Mutating a minibinder against a phage head-tail connector protein

The target is the phage gp6-like head-tail connector protein from Hyphomicrobiales.

Target sequence: MALVTVDQVNLALRLELVDADERIPDIELKISQAEDAVIDYLKKPDHGWDQTTVPGRVSAAILLVIQSLLDVADTGGLLPGLGSGDPKNPVVALLYRLRDPAIA

Starting binder: SDLSDEEQARLFLDVYGDDADELLRIVFEGLDPENARLVARFLLQNALIKNGALPPDGEEEYMRIMRVAARLYEERRAAREAAQ

Every structure and binding outcome here is a computer prediction, not a measurement.

The starting binder is the template, the design each trial builds on until a variant beats it. The first trial combines Phe42→Met, Lys50→Ile and Asp57→Glu. Phe42, in the binder's third helix, lies against the target's Ala12, Leu13, Ala60, Leu63 and Leu64, while Lys50 and Asp57 hydrogen-bond to target Val54 and Arg14, respectively. The modelled interface deteriorates. Glu57 keeps its bond, but Ile50 loses contact and Met42 misses target Ala12 and Leu13. Either loss could be responsible.

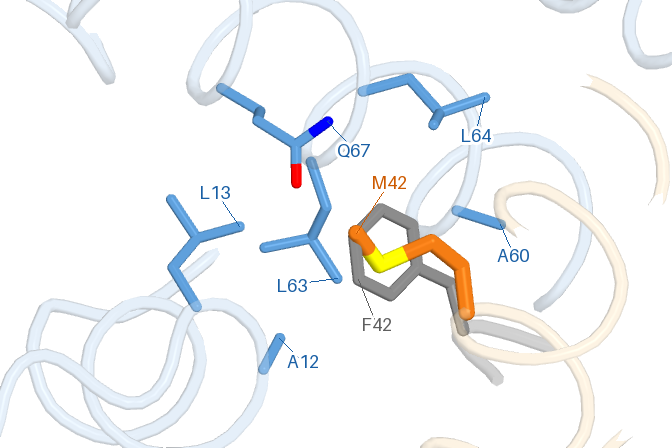
Phe42→Met, with the old side chain gray, the new one orange, and target residues including Ala12, Leu13 and Leu63 blue. These views use one predicted model apiece and draw its polar contacts as dashes; the text goes by what most predictions agree on, which may be fewer bonds.

Next comes Leu43→Arg, at a third-helix leucine touching the target's Arg57, Ala60 and Leu94. The variant is a far poorer predicted binder, with no reliable bound arrangement. A long, positive side chain probably fits badly in a greasy spot beside another arginine.

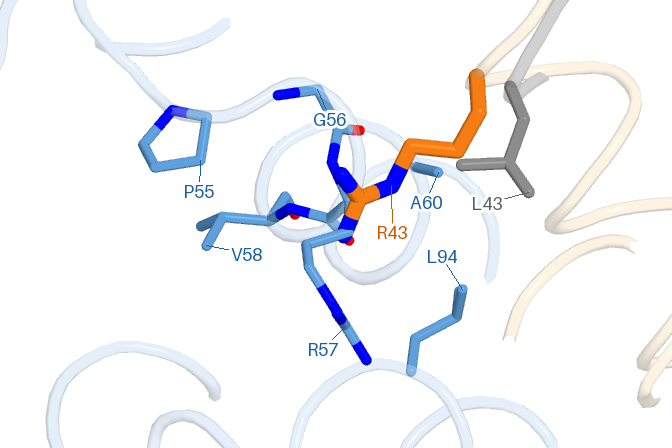
Leu43→Arg overlaid on the template's pose, near target Arg57, Ala60 and Leu94.

Leu38→His, Val39→Phe and Glu59→Gln are tried together. On the third helix, Leu38 meets target Leu64 and Gln67, and Val39 meets target Leu94; on the fourth, Glu59 forms a salt bridge with target Arg14. Predicted binding falls sharply, and the binder cannot be placed with confidence. Added polarity at 38 or bulk at 39 may disrupt the close fit.

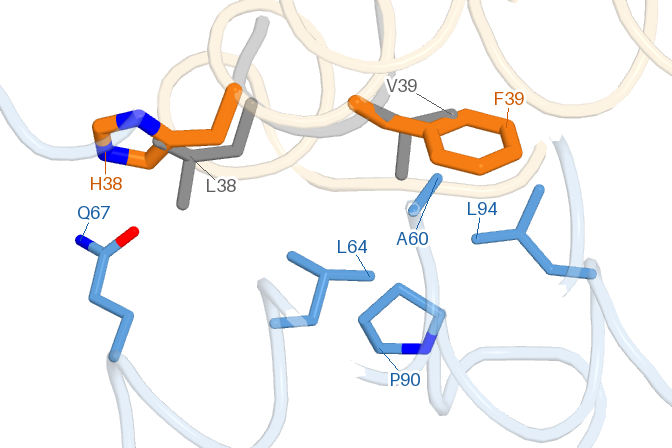
Val39→Phe and Leu38→His overlaid on the template's pose, with target Leu64, Gln67 and Leu94.

Another trial joins Leu31→Phe, Leu38→Asp and Gln45→Ile. Besides Leu38, this replaces a loop leucine resting on target Lys88 and Pro90 and a glutamine against target Ala12. The modelled interface deteriorates severely, leaving no dependable complex. Burying aspartate's charge against target Leu64 is a plausible cause, though the other mutations may contribute.

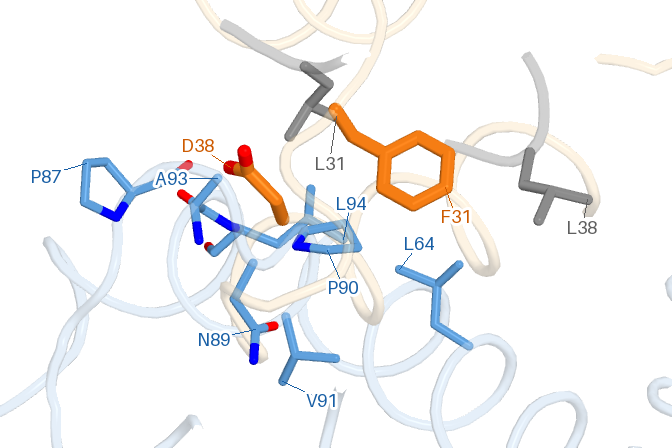
Leu31→Phe and Leu38→Asp overlaid on the template's pose, with target Leu64, Pro90 and Leu94.

Arg10→Glu, Glu22→Asp and Glu59→Leu alter charged positions. Arg10 has no stable target contact, Glu22 on the second helix pairs with target Arg57 and Arg97, and Glu59 pairs with target Arg14. Predicted binding is about the same, so the template stays. Asp22 preserves its salt bridges while Leu59 only grazes target Arg14, suggesting that the bridge from 59 is dispensable.

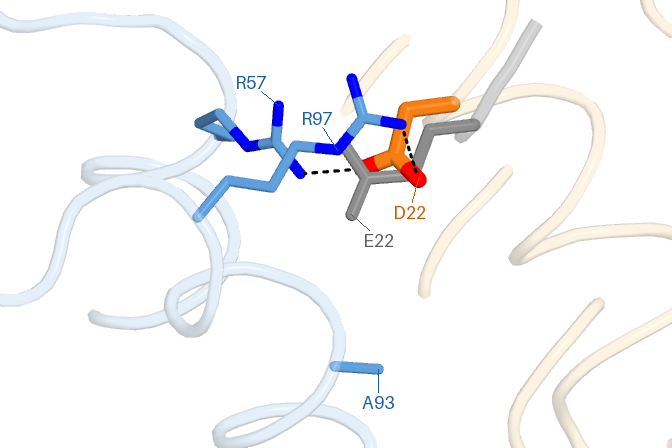
Glu22→Asp with target Arg57, Ala93 and Arg97.

Leu31→Ala, Asn35→Ala and Arg41→Tyr follow. Leu31 and Asn35 both touch target Pro90, and Arg41 sits near the like charge of target Arg14. The set is predicted to diminish binding greatly. Ala35 still reaches target Pro90 but Ala31 does not, Tyr41 makes little contact, and binder residues 39, 42 and 46 each lose an interaction. Looser packing may outweigh any relief from charge repulsion.

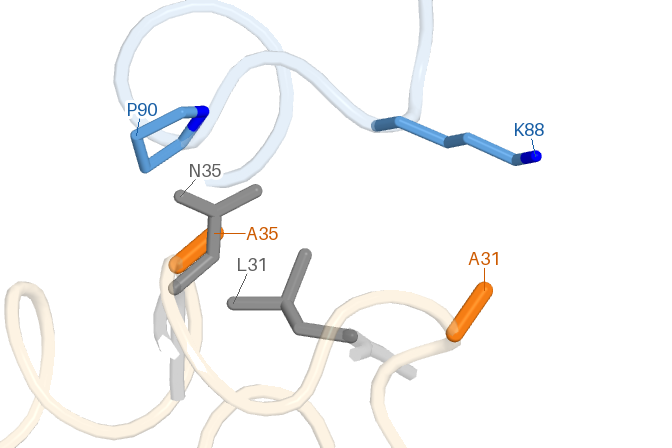
Leu31→Ala and Asn35→Ala near target Lys88 and Pro90, with the old binder overlaid on the new pose.

The next trial makes Tyr16→Arg, Phe42→Val and Glu59→Asp. Tyr16, on the first helix, covers target Gly56, while Phe42 spans its hydrophobic patch and Glu59 bridges to target Arg14. The result is a much poorer predicted binder. Asp59 keeps the bridge, but Arg16 scarcely reaches the glycine and Val42 retains only target Ala60 and Leu63. Lost nonpolar contact is the likely cost.

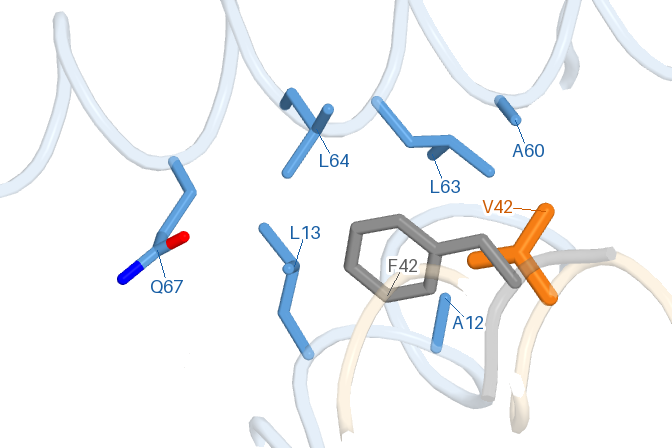
Phe42→Val among target Ala12, Leu13, Ala60, Leu63 and Leu64.

Pro55→Tyr changes a binder loop residue that leans on target Leu11. The modelled interface holds steady, and the mutation is not kept. Tyrosine touches the same leucine, so its larger ring appears to add little.

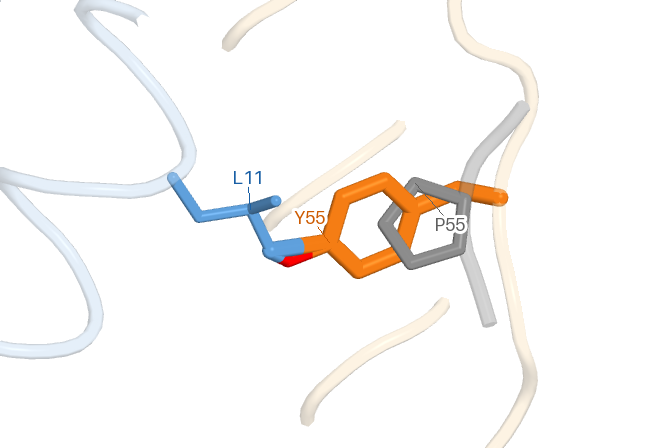
Pro55→Tyr beside target Leu11.

Asn46→Val replaces a third-helix residue that hydrogen-bonds to the target's Ser59 and Gly56 backbone. The modelled interface improves, and this variant becomes the template. Val46 nestles against target Gly56, Ser59 and Ala60. Nearby, Val39 gains contact with target Pro90, Phe42 reaches target Gln67, and Gln45 bonds to the backbone of target Ala12. Polar groups must shed water to bond at an interface, so a compact nonpolar side chain may be the better bargain here.

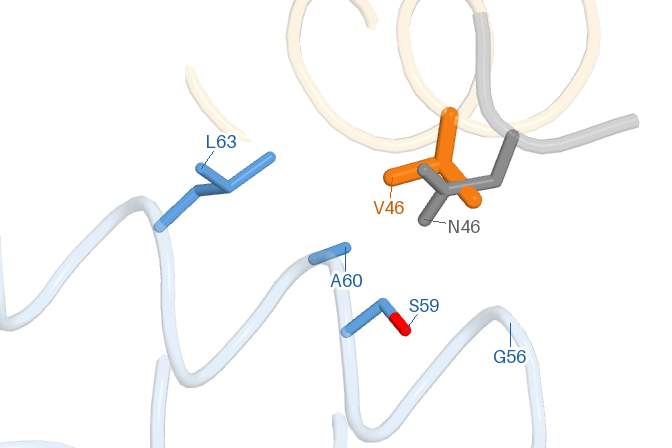
Asn46→Val with target Gly56, Ser59, Ala60 and Leu63.

On this new template, Asp19→Glu lengthens a second-helix acid paired with target Arg57. Predicted binding is essentially unchanged, and Asp19 stays. The salt bridge survives, suggesting that either length serves.

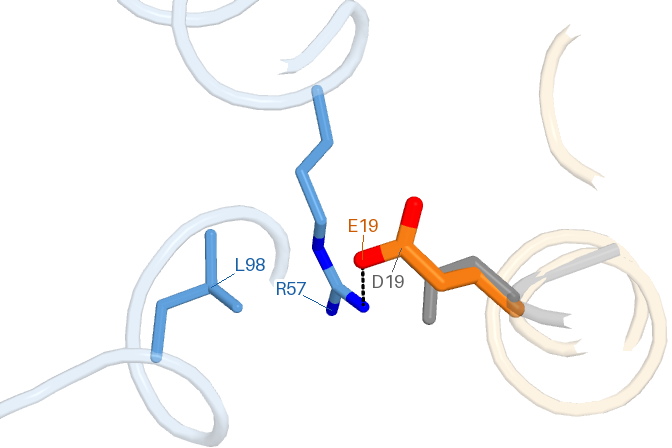
Asp19→Glu with target Arg57 and Leu98.

Ile26→Thr, Arg41→Thr and Phe42→Met come next. Ile26 touches target Ala93, Arg41 now hydrogen-bonds to target Ala12 and Gln67, and Phe42 fills its usual patch. The variant is a comparable predicted binder and is set aside. Thr26 makes only faint contact, Thr41 no stable contact, and Met42 again misses target Ala12 and Leu13. The contacts do not explain why these losses are tolerated.

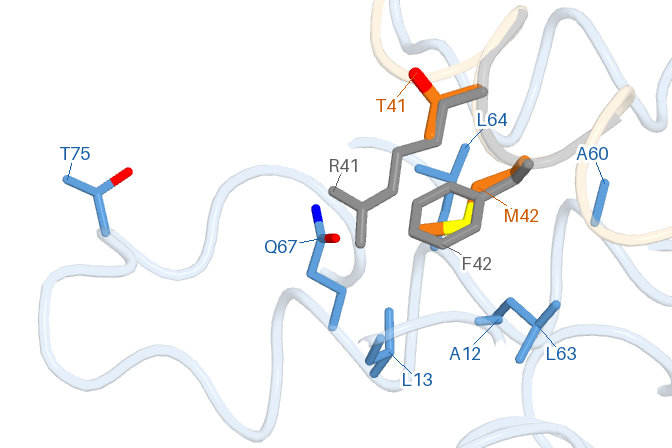
Phe42→Met and Arg41→Thr with target Ala12, Leu13, Leu63 and Gln67.

Glu22→Met swaps the acid that pairs with target Arg57 and Arg97 for a neutral chain of similar size. Predicted binding drops steeply. Methionine still lies against both arginines but cannot form salt bridges. Since aspartate was tolerated here earlier, the negative charge seems to be what matters.

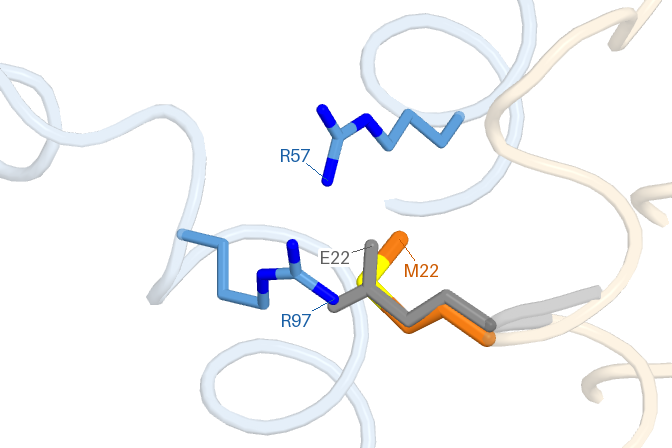
Glu22→Met with target Arg57 and Arg97.

Leu54→Ile reshapes a loop residue that just brushes target Leu11. The prediction hardly moves, and the template stands. Ile54 has no lasting contact, consistent with a position that contributes little.

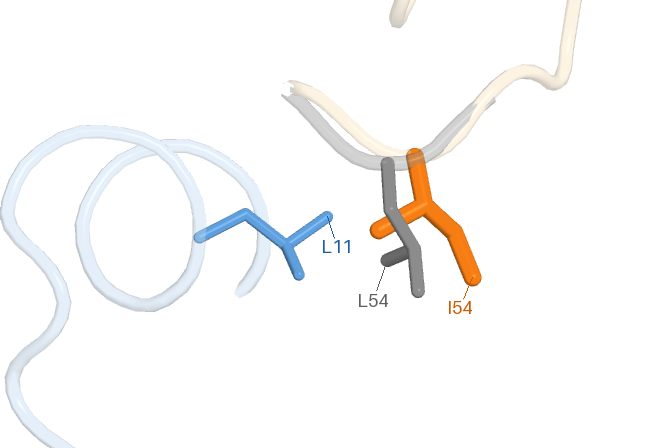
Leu54→Ile near target Leu11.

Phe42→Asp, Gln45→Met and Glu59→Arg are then combined. Phe42 occupies the hydrophobic patch, Gln45 bonds to target Ala12, and Glu59 has no stable partner in this template. The modelled interface deteriorates drastically, with no trustworthy placement of the binder. A small acid in place of the aromatic ring is the leading suspect, although this trial does not isolate it.

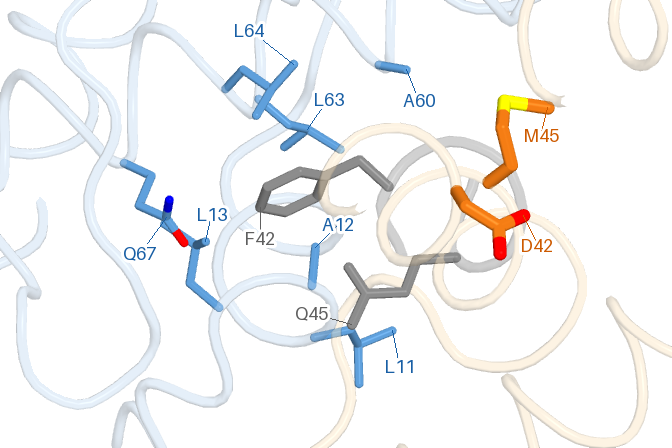
Phe42→Asp and Gln45→Met overlaid on the template's pose, with target Ala12, Leu13, Leu63 and Leu64.

Asp19→Met returns to the other acid facing target Arg57. It is predicted to diminish binding. Met19 only skims the arginine, and elsewhere Glu59 replaces the binder's Asp57 as the salt-bridge partner of target Arg14. Given that glutamate serves at 19, the missing charge is the likely cause.

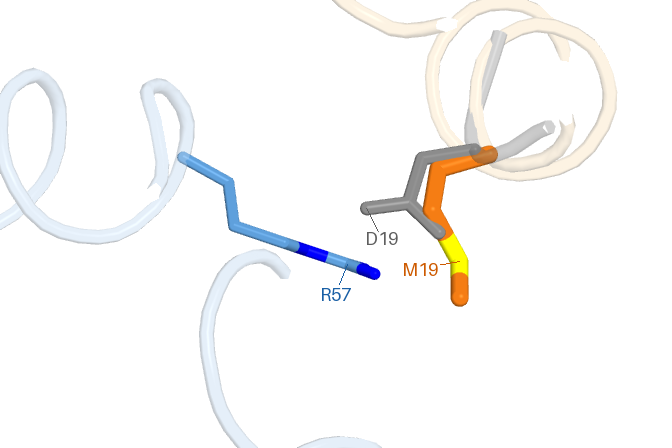
Asp19→Met beside target Arg57.

Phe42→Tyr, Lys50→Ala and Asp57→Glu alter the central ring, a lysine now only loosely touching the target around Val54, and the loop acid paired with target Arg14. Predicted binding stays level, and none is adopted. Tyr42 keeps the ring's contacts and adds a hydrogen bond to target Gln67, while Ala50 loses touch. Target Arg14 now bonds to Glu57's backbone and pairs with Glu59. Small gains and losses may cancel.

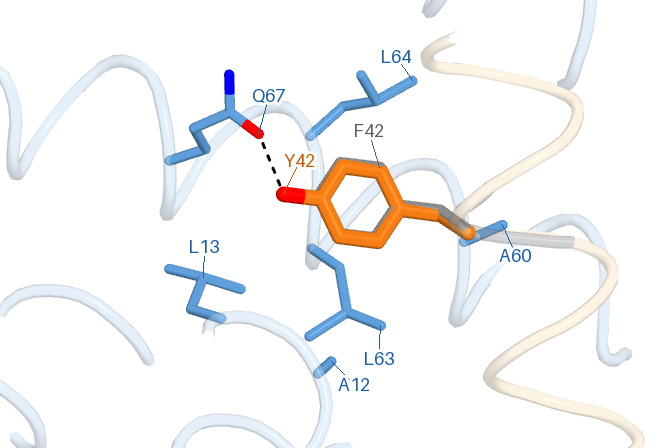
Phe42→Tyr with target Ala12, Leu13, Leu64 and Gln67.

Leu23→Ile, Asn35→Gln and Gln45→Met change residues that contact target Arg57, Pro90 and Ala12, respectively. This is a poorer predicted binder. Gln35 holds its contact, but Ile23 barely reaches the arginine, and Met45 touches the alanine without bonding to its backbone. Either weakened interaction could account for the decline.

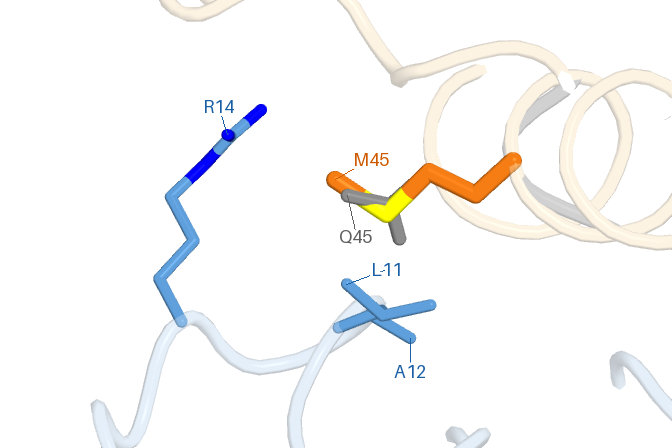
Gln45→Met with target Leu11, Ala12 and Arg14.

Glu22→Asp, Leu24→Phe and Pro55→Leu are made together. Glu22 bridges target Arg57 and Arg97, Leu24 has no regular target contact, and Pro55 now only grazes target Leu11 and Arg14. The combination is predicted to boost binding, and all three mutations enter the template. Asp22 keeps the bridges, Phe24 stays off the target, and Leu55 settles against target Leu11, though Ile49 loses contact with target Ala12. Firmer loop packing may help, but no single mutation can be credited.

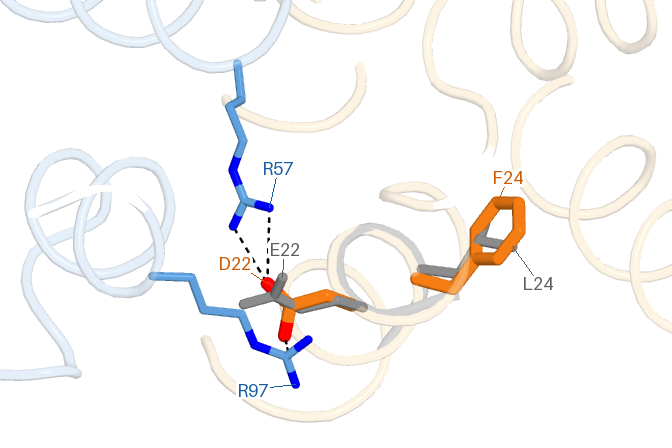
Glu22→Asp and Leu24→Phe with target Arg57 and Arg97.

This last template is the best design overall. It carries Glu22→Asp, Leu24→Phe, Asn46→Val and Pro55→Leu, and is a far better predicted binder than the start, with a confidently modelled interface.

Final binder: SDLSDEEQARLFLDVYGDDADDLFRIVFEGLDPENARLVARFLLQVALIKNGALLPDGEEEYMRIMRVAARLYEERRAAREAAQ

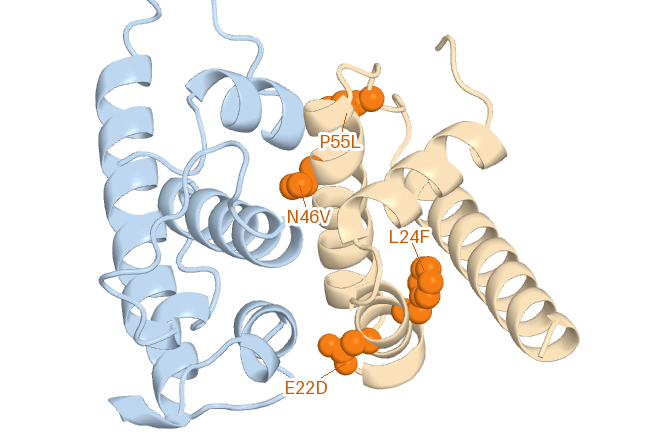
The final complex, with the target pale blue, the binder pale orange and the mutated side chains as orange spheres.

Against this target, the predictions favor a nonpolar face on the binder's third helix, formed by Leu38, Val39, Phe42, Leu43 and Val46. Position 42 suits a large, mostly hydrophobic side chain: phenylalanine and tyrosine span the patch, and methionine is tolerated in one combination. At 46, valine does better than a hydrogen-bonding asparagine, the only gain traced to a single mutation.

The predictions also favor acids at binder positions 19 and especially 22, facing the target's Arg57 and Arg97, with either aspartate or glutamate serving. Around the edges, Tyr16, Leu23, Leu31, Gln45 and Leu55 look worth keeping in the binder, though that evidence comes from combined mutations, while positions 54 and 59 appear more forgiving. The changes to avoid are neutralizing the acids at 19 and 22, putting arginine at 43 and, less certainly, placing polar or charged groups at 38 or a small or acidic side chain at 42.